The target was the DUF4348 domain-containing protein from Hymenobacter.

Target sequence: MTGTIRLLLTAFLLLSSSIAYCQGVSEPFILQQLLDLPELQQYFHIDLPGRLPLKLLRNSDESQGLQLEKFGRPVLLLTPAQAKQQAVKDYVNIRKIPAHATADTLTYTLAYPIEGALCRARFVRKKAGWIMYDYSLVEQ

Starting minibinder: MTLEEELKEKLKSPDFKKKLSEILGFRVRRKVEKDITYLEIFNKKGDEVFSYAINNLSSISIEFILEQVE

This is the structural model for those sequences.
């Protein structure tokens, strides 16, 4: 059932990567790398009710064209107002740290507050796009 | 064959690993431990930076990896 959907998502991602390369934008892949952090996976507790789909906080102006996937499900994009209205507590919050950005490096944070997980990750510009080269995770 | 199985098999290939390493700018290694296959990433100093259990990677990330080496 999902094979055709995955092929379509694959084709879309390839097109998006080409467009981002031409325009110098690769944020969707940065976000996907953050969601794939090895130490973070244990905190998602996907066997608990309501933890899937994953929910990512995004302002509406930052959500256009953004397609992310985890655990076989599309990641649900919610504005802070929507998360509050729907009483969603298991959201992921990802922020770029602008003060740490250079021409070839970027820094992002990821918080998963319901489990107290806080990650910081650094990315370097490579031929394939922005590639994570360092991270830390702390439990609060 | 699933994307997970395809990546596991491709990582056995020295040519695939060489191409992937060139694209990422990091050395890559395949490790199997307790029936879990890992993609290990090392910096130029030889320190392990990441160890991804392939069954925990998103299908989007697996597809990206496979397509980059084509």
């Amino acid at each position: 059932m999902t094979g055709t959907i995955r092929l379509l998502l694959t084709a879309f991602l390839l097109l998006s990567s080409s467009i981002a390369y031409c325009q110098g934008v690769s944020e969707p892949f940065i976000l996907q790398q953050l969601l794939d952090l090895p130490e973070l996976q244990q905190y998602f507790h996907i066997d608990l009710p309501g933890r899937l789909p994953l929910k990512l906080l995004r302002n509406s102006d930052e959500s256009q064209g953004l397609q992310l996937e985890k655990f076989g499900r599309p990641v649900l994009l919610l504005t802070p107002a929507q998360a509050k209205q729907q009483a969603v507590k298991d959201y992921v919050n990802i922020r770029k740290i602008p003060a740490h950005a250079t021409a070839d490096t970027l820094t992002y944070t990821l918080a998963y507050p319901i489990e107290g997980a806080l990650c910081r990750a650094r990315f370097v510009r490579k031929k394939a796009g922005w590639i994570m080269y360092d991270y830390s995770l702390v439990e609060q | 064959m699933t994307l997970e199985e395809e990546l596991k098999e491709k990582l056995k290939s020295p040519d695939f690993k060489k191409k992937l390493s060139e694209i990422l700018g990091f050395r890559v290694r395949r490790k199997v431990e307790k029936d879990i296959t890992y993609l290990e990433i090392f910096n130029k100093k030889g320190d392990e930076v990441f160890s991804y259990a392939i069954n925990n990677l998103s299908s989007i990330s697996i597809e990206f990896i496979l397509e980059q080496v084509e």

All structures and binding outcomes here were predicted computationally, and none was measured.

## Trial 1: I23A

Binder Ile23, in helix 2, only grazed target Lys126 and Ala128. The I23A variant was predicted to be a better binder than the starting design and became the baseline. Ala23 formed a backbone-to-backbone hydrogen bond with target Ala128, while binder Phe26 gained packing against target Val124 and Lys126. Removing a β-branched side chain probably let the helix settle closer.

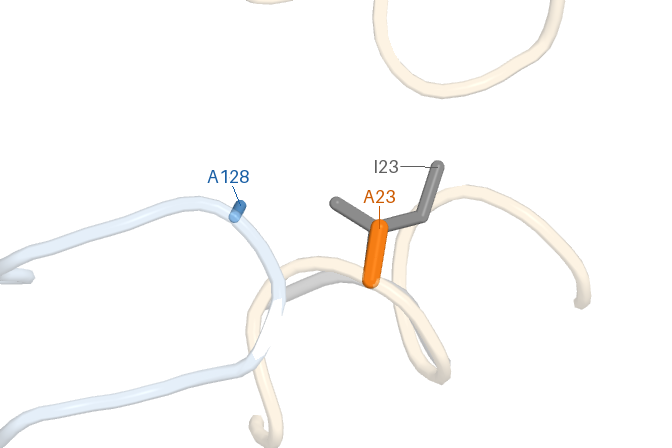
I23A beside target Ala128, with the old side chain gray, the new one orange and the target blue. Throughout, dashed lines are the polar contacts of just the one model drawn; the description keeps to bonds found in a majority of the models.

## Trial 2: F64Y

Binder Phe64, in helix 3, rested against target Phe29 and Ala128. The F64Y complex was predicted to be less tight than the baseline. Tyr64 kept both contacts and hydrogen-bonded to the target's Ala128 backbone, but that bond may not have repaid the cost of desolvating the hydroxyl.

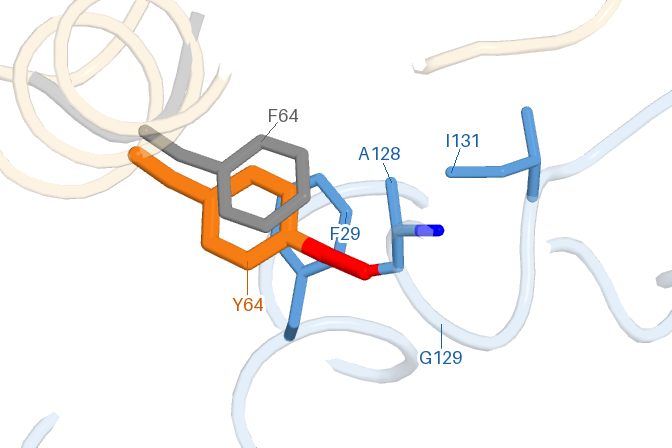
F64Y with target Phe29, Ala128 and Ile131.

## Trial 3: F26Y

Binder loop residue Phe26 lay against target Val124, Lys126, Ile131 and Tyr133. With F26Y, computed association was disfavored relative to the baseline. Only the Tyr133 contact survived, suggesting that the hydroxyl fitted this largely nonpolar patch poorly.

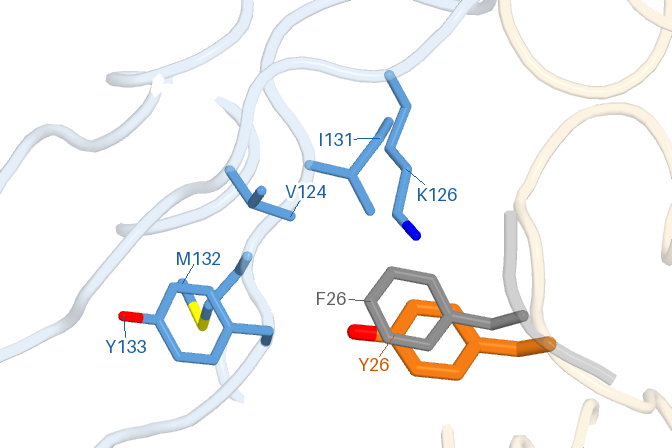
F26Y with target Val124, Lys126, Ile131 and Tyr133.

## Trial 4: Q68Y

Binder Gln68, in helix 3, contacted target Ala128. After Q68Y, the binder was expected to bind more loosely than the baseline. The variant could not be placed reliably, so no contacts explained the loss.

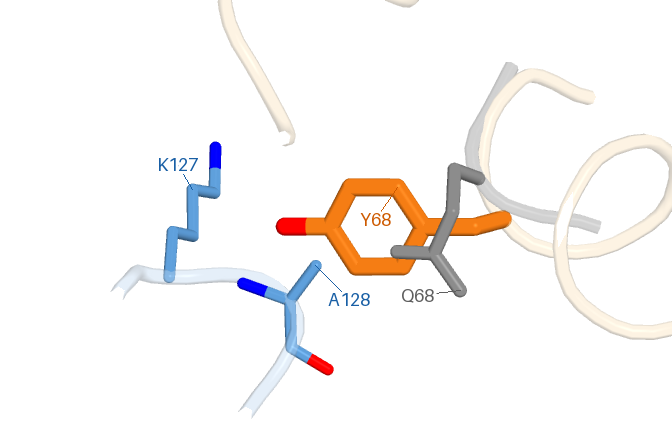
Q68Y overlaid on the earlier pose, near target Lys127 and Ala128.

## Trial 5: F64M

F64M replaced the binder ring that touched target Phe29 and Ala128. Modelled with the target, the variant appeared weaker than the baseline. Met64 retained only the Phe29 contact. Together with the tyrosine result, this suggested a preference for a rigid, wholly nonpolar ring.

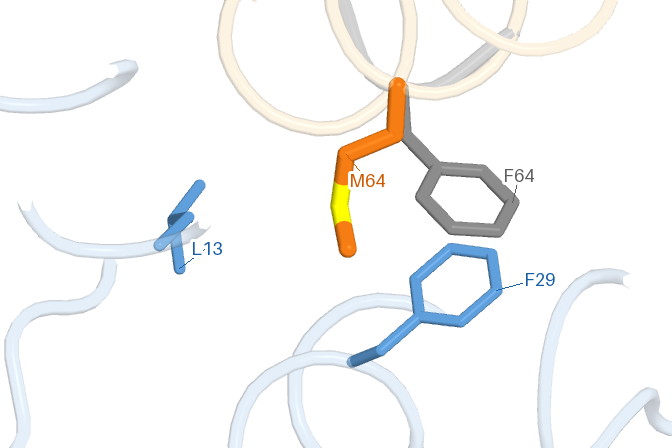
F64M near target Leu13 and Phe29, with the old binder overlaid on the new pose.

## Trial 6: F50I

Binder Phe50, in strand 3, sat against target Met132, Tyr133 and Tyr135. The F50I variant was predicted to be a far better binder than the baseline and replaced it. Ile50 touched target Pro38, Met132 and Tyr135. Binder Asn43 gained a hydrogen bond to the target's Met132 backbone and a contact with its Tyr133, which binder Val49 no longer reached. The smaller hydrophobic side chain may have seated the sheet more snugly.

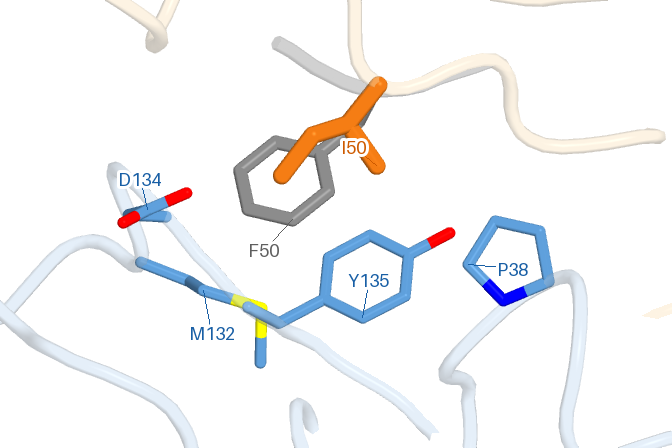
F50I near target Pro38, Met132 and Tyr135, with the old binder overlaid on the new pose.

## Trial 7: I41R, V49R, Y52T

Binder Ile41 (strand 2) and Val49 (strand 3) lacked consistent target contacts, whereas Tyr52 (strand 3) lay against target Asp36 and Pro38. With I41R, V49R and Y52T, the complex was predicted to be far less tight than the baseline. No dependable pose emerged, and the loss could not be assigned to one swap.

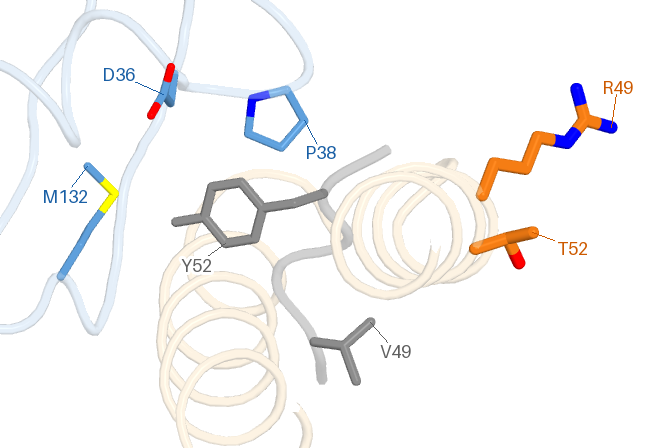
Y52T and V49R overlaid on the earlier pose, near target Asp36, Pro38 and Met132.

## Trial 8: N43D, K44E, V49R

Binder Asn43, in strand 2, contacted target Met132 and Tyr133. The binder's loop residue Lys44 brushed target Tyr133 through Tyr135, and its Val49 had no stable partner. For the binder carrying N43D, K44E and V49R, predicted association was favored over the baseline, and all three swaps were kept.

Binder Asp43 and Glu44 made no lasting contacts. Its Arg49 formed a salt bridge with target Asp134, packed against target Tyr133 and hydrogen-bonded to that residue's backbone, despite lying near the target's like-charged Arg122. Binder Ile50 also gained contact with Tyr133. The arginine plausibly helped, although its effect was not isolated.

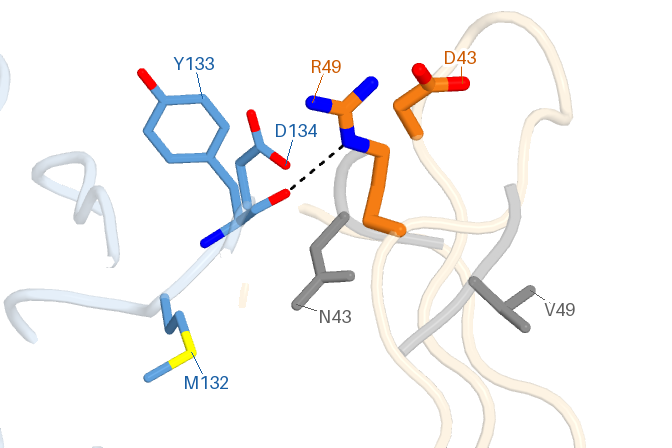
V49R and N43D with target Met132, Tyr133 and Asp134.

## Trial 9: F26W, S61N, F64V

Binder Phe26 covered the patch around target Ile131. In binder helix 3, Ser61 hydrogen-bonded to target Asp36, and Phe64 touched target Phe29 and Ala128. After F26W, S61N and F64V, binding was expected to be far looser than the baseline's. Trp26 and Asn61 kept the same partners, but Val64 lost target Ala128 and binder Ile50 lost target Tyr133. Reduced packing may have contributed, though the swaps could not be separated.

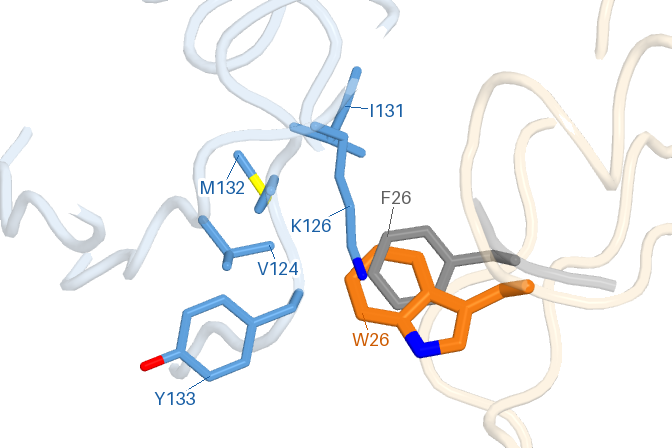
F26W with target Val124, Lys126, Ile131 and Tyr133.

## Trial 10: A23K, F26Y, I60S

Binder Ala23 bonded to the target's Ala128 backbone, Phe26 covered the adjoining patch, and Ile60 (helix 3) packed against target Gln32, Leu68 and Glu69. The modelled A23K, F26Y and I60S variant appeared far weaker than the baseline. Lys23 kept the backbone bond, Tyr26 lost target Tyr133, and Ser60 made only a hydrogen bond to target Gln32. Binder Ser59 also lost a hydrogen bond to target Glu69. Lost hydrophobic packing was a likely cause, possibly shared among swaps.

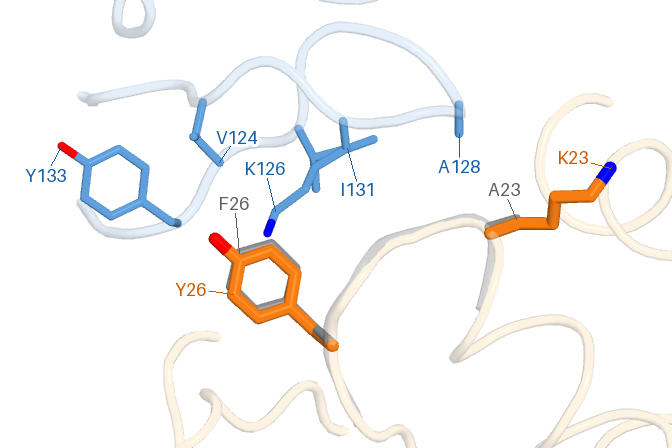
F26Y and A23K with target Val124, Lys126, Ala128, Ile131 and Tyr133.

## Trial 11: Y52T

Y52T alone removed the binder ring resting on target Asp36 and Pro38. The variant was predicted to be a worse binder than the baseline. Thr52 scarcely reached either residue, binder Ile50 lost target Pro38, and binder Arg49 lost its salt bridge. Threonine was probably too short to cover this surface.

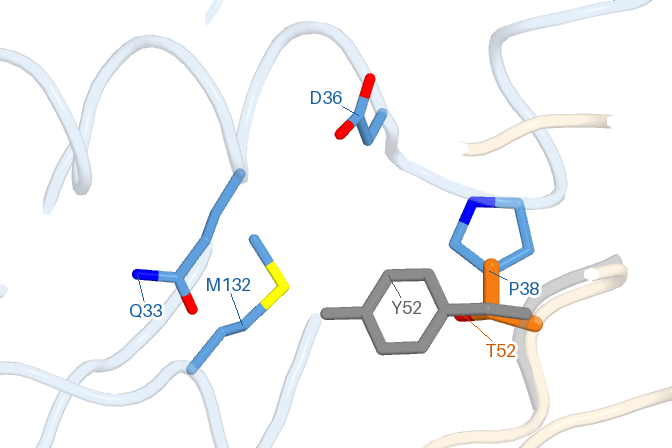
Y52T with target Gln33, Asp36, Pro38 and Met132.

## Trial 12: Y52D

Y52D replaced the same ring over target Asp36 and Pro38 with an acid. The complex was predicted to be far less tight than the baseline. Like threonine, Asp52 made only glancing contact. Its larger penalty may have reflected negative charge near target Asp36.

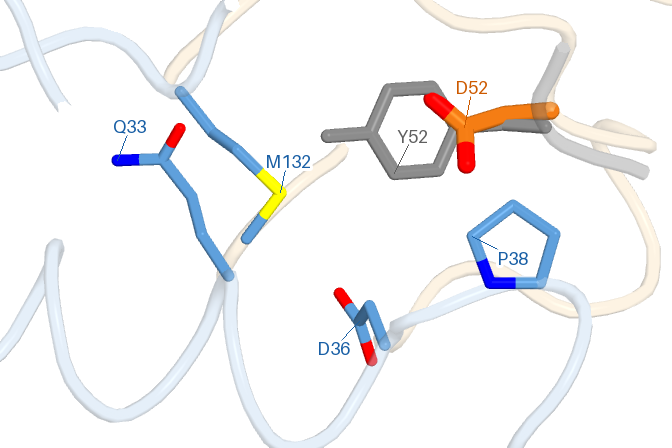
Y52D with target Gln33, Asp36, Pro38 and Met132.

## Trial 13: E22F, N56D, S58D

Binder Glu22, in helix 2, grazed target Lys127. In a binder loop, Asn56 contacted target Gln41 and Lys70, while Ser58 hydrogen-bonded to target Gln32 and Asp36 and touched target Glu69. With E22F, N56D and S58D, computed association was strongly disfavored relative to the baseline. The pose was uncertain, so repulsion from the target's Asp36 and Glu69 remained only a possible explanation.

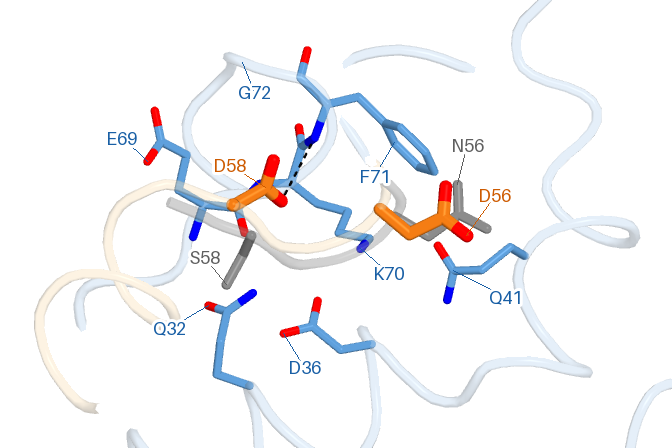
S58D and N56D with target Gln32, Asp36, Gln41, Glu69 and Lys70.

## Trial 14: Y52I, L57Y, S58R

Binder Tyr52 and loop residues Leu57 and Ser58 all contacted target Asp36. After Y52I, L57Y and S58R, the binder was expected to bind far more loosely than the baseline. No reliable complex was obtained. Losing the ring or crowding the loop could each have contributed.

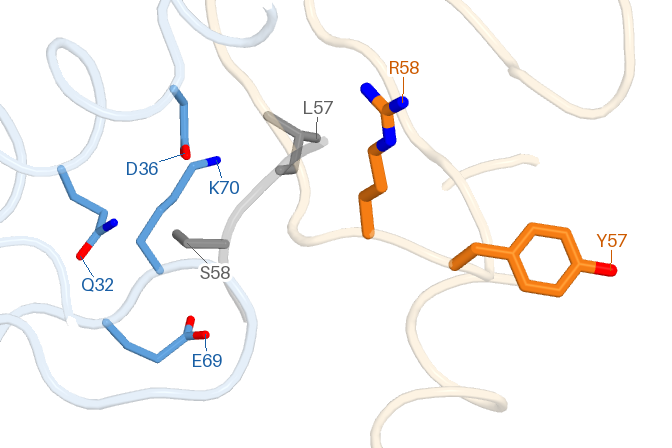
S58R and L57Y overlaid on the earlier pose, near target Gln32, Asp36, Glu69 and Lys70.

## Trial 15: L24N

Binder Leu24, in helix 2, packed against target Ile131. Modelled with the target, the L24N variant appeared far weaker than the baseline. Asn24 merely skimmed target Lys126, Ala128 and Ile131, while binder Phe26 and Ile50 lost target Val124 and Tyr133, respectively. The leucine probably provided a hydrophobic anchor that a polar amide could not replace.

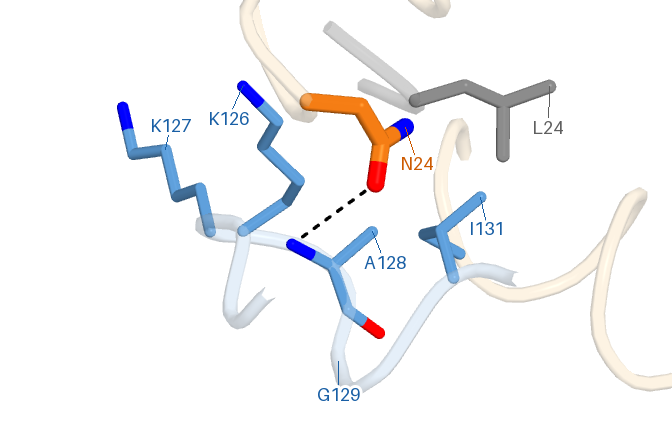
L24N with target Lys126, Ala128 and Ile131.

## Trial 16: A23Q

Binder Ala23 met target Ala128 through a backbone hydrogen bond. The A23Q variant was predicted to be about as good a binder as the baseline, which was retained. Gln23 preserved the bond, suggesting that isoleucine's branching had mattered more than its size. Binder Arg49 lost its bonds to target Tyr133 and Asp134, but also its proximity to target Arg122, so those interactions may have been minor or offsetting.

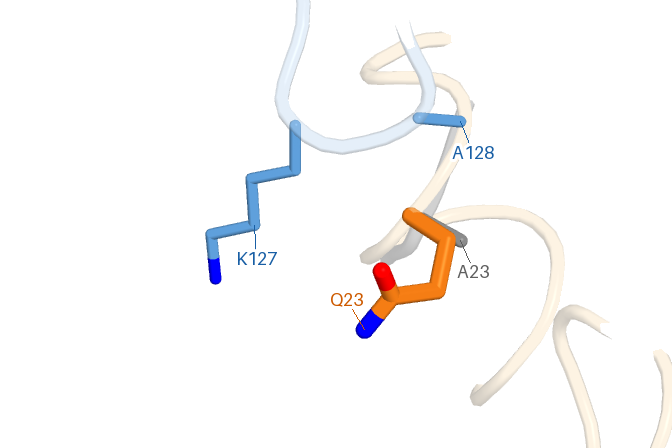
A23Q with target Lys127 and Ala128.

## Final design and target preferences

The best design carried I23A, N43D, K44E, V49R and F50I. It was predicted to bind far better than the start, with a confidently modelled interface.

Final sequence: MTLEEELKEKLKSPDFKKKLSEALGFRVRRKVEKDITYLEIFDEKGDERISYAINNLSSISIEFILEQVE

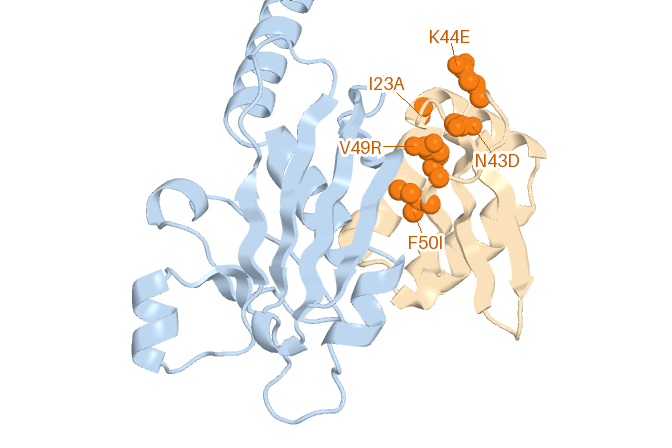
The final complex, with the target pale blue, the binder pale orange and side chains differing from the start as orange spheres.

The predictions favored nonpolar binder side chains of particular shapes: Leu24 and Phe26 around target Ile131, Ile50 against target Pro38, Met132 and Tyr135, and Phe64 against target Phe29 and Ala128. They also favored the binder's Tyr52 ring over target Pro38, and alanine or glutamine at position 23, both of which allowed the backbone bond. Binder Arg49, facing target Asp134, was favored in combination with Asp43 and Glu44. Small hydrogen-bonding side chains at binder positions 58 and 61 and a hydrophobic one at 60 seemed worth keeping, although only combined swaps tested them.

In the binder, the predictions disfavored ring hydroxyls at 26 and 64, methionine at 64, tyrosine at 68, short polar residues at 24 and 52 and, less certainly, added charge or bulk in the loop facing target Asp36 and Glu69.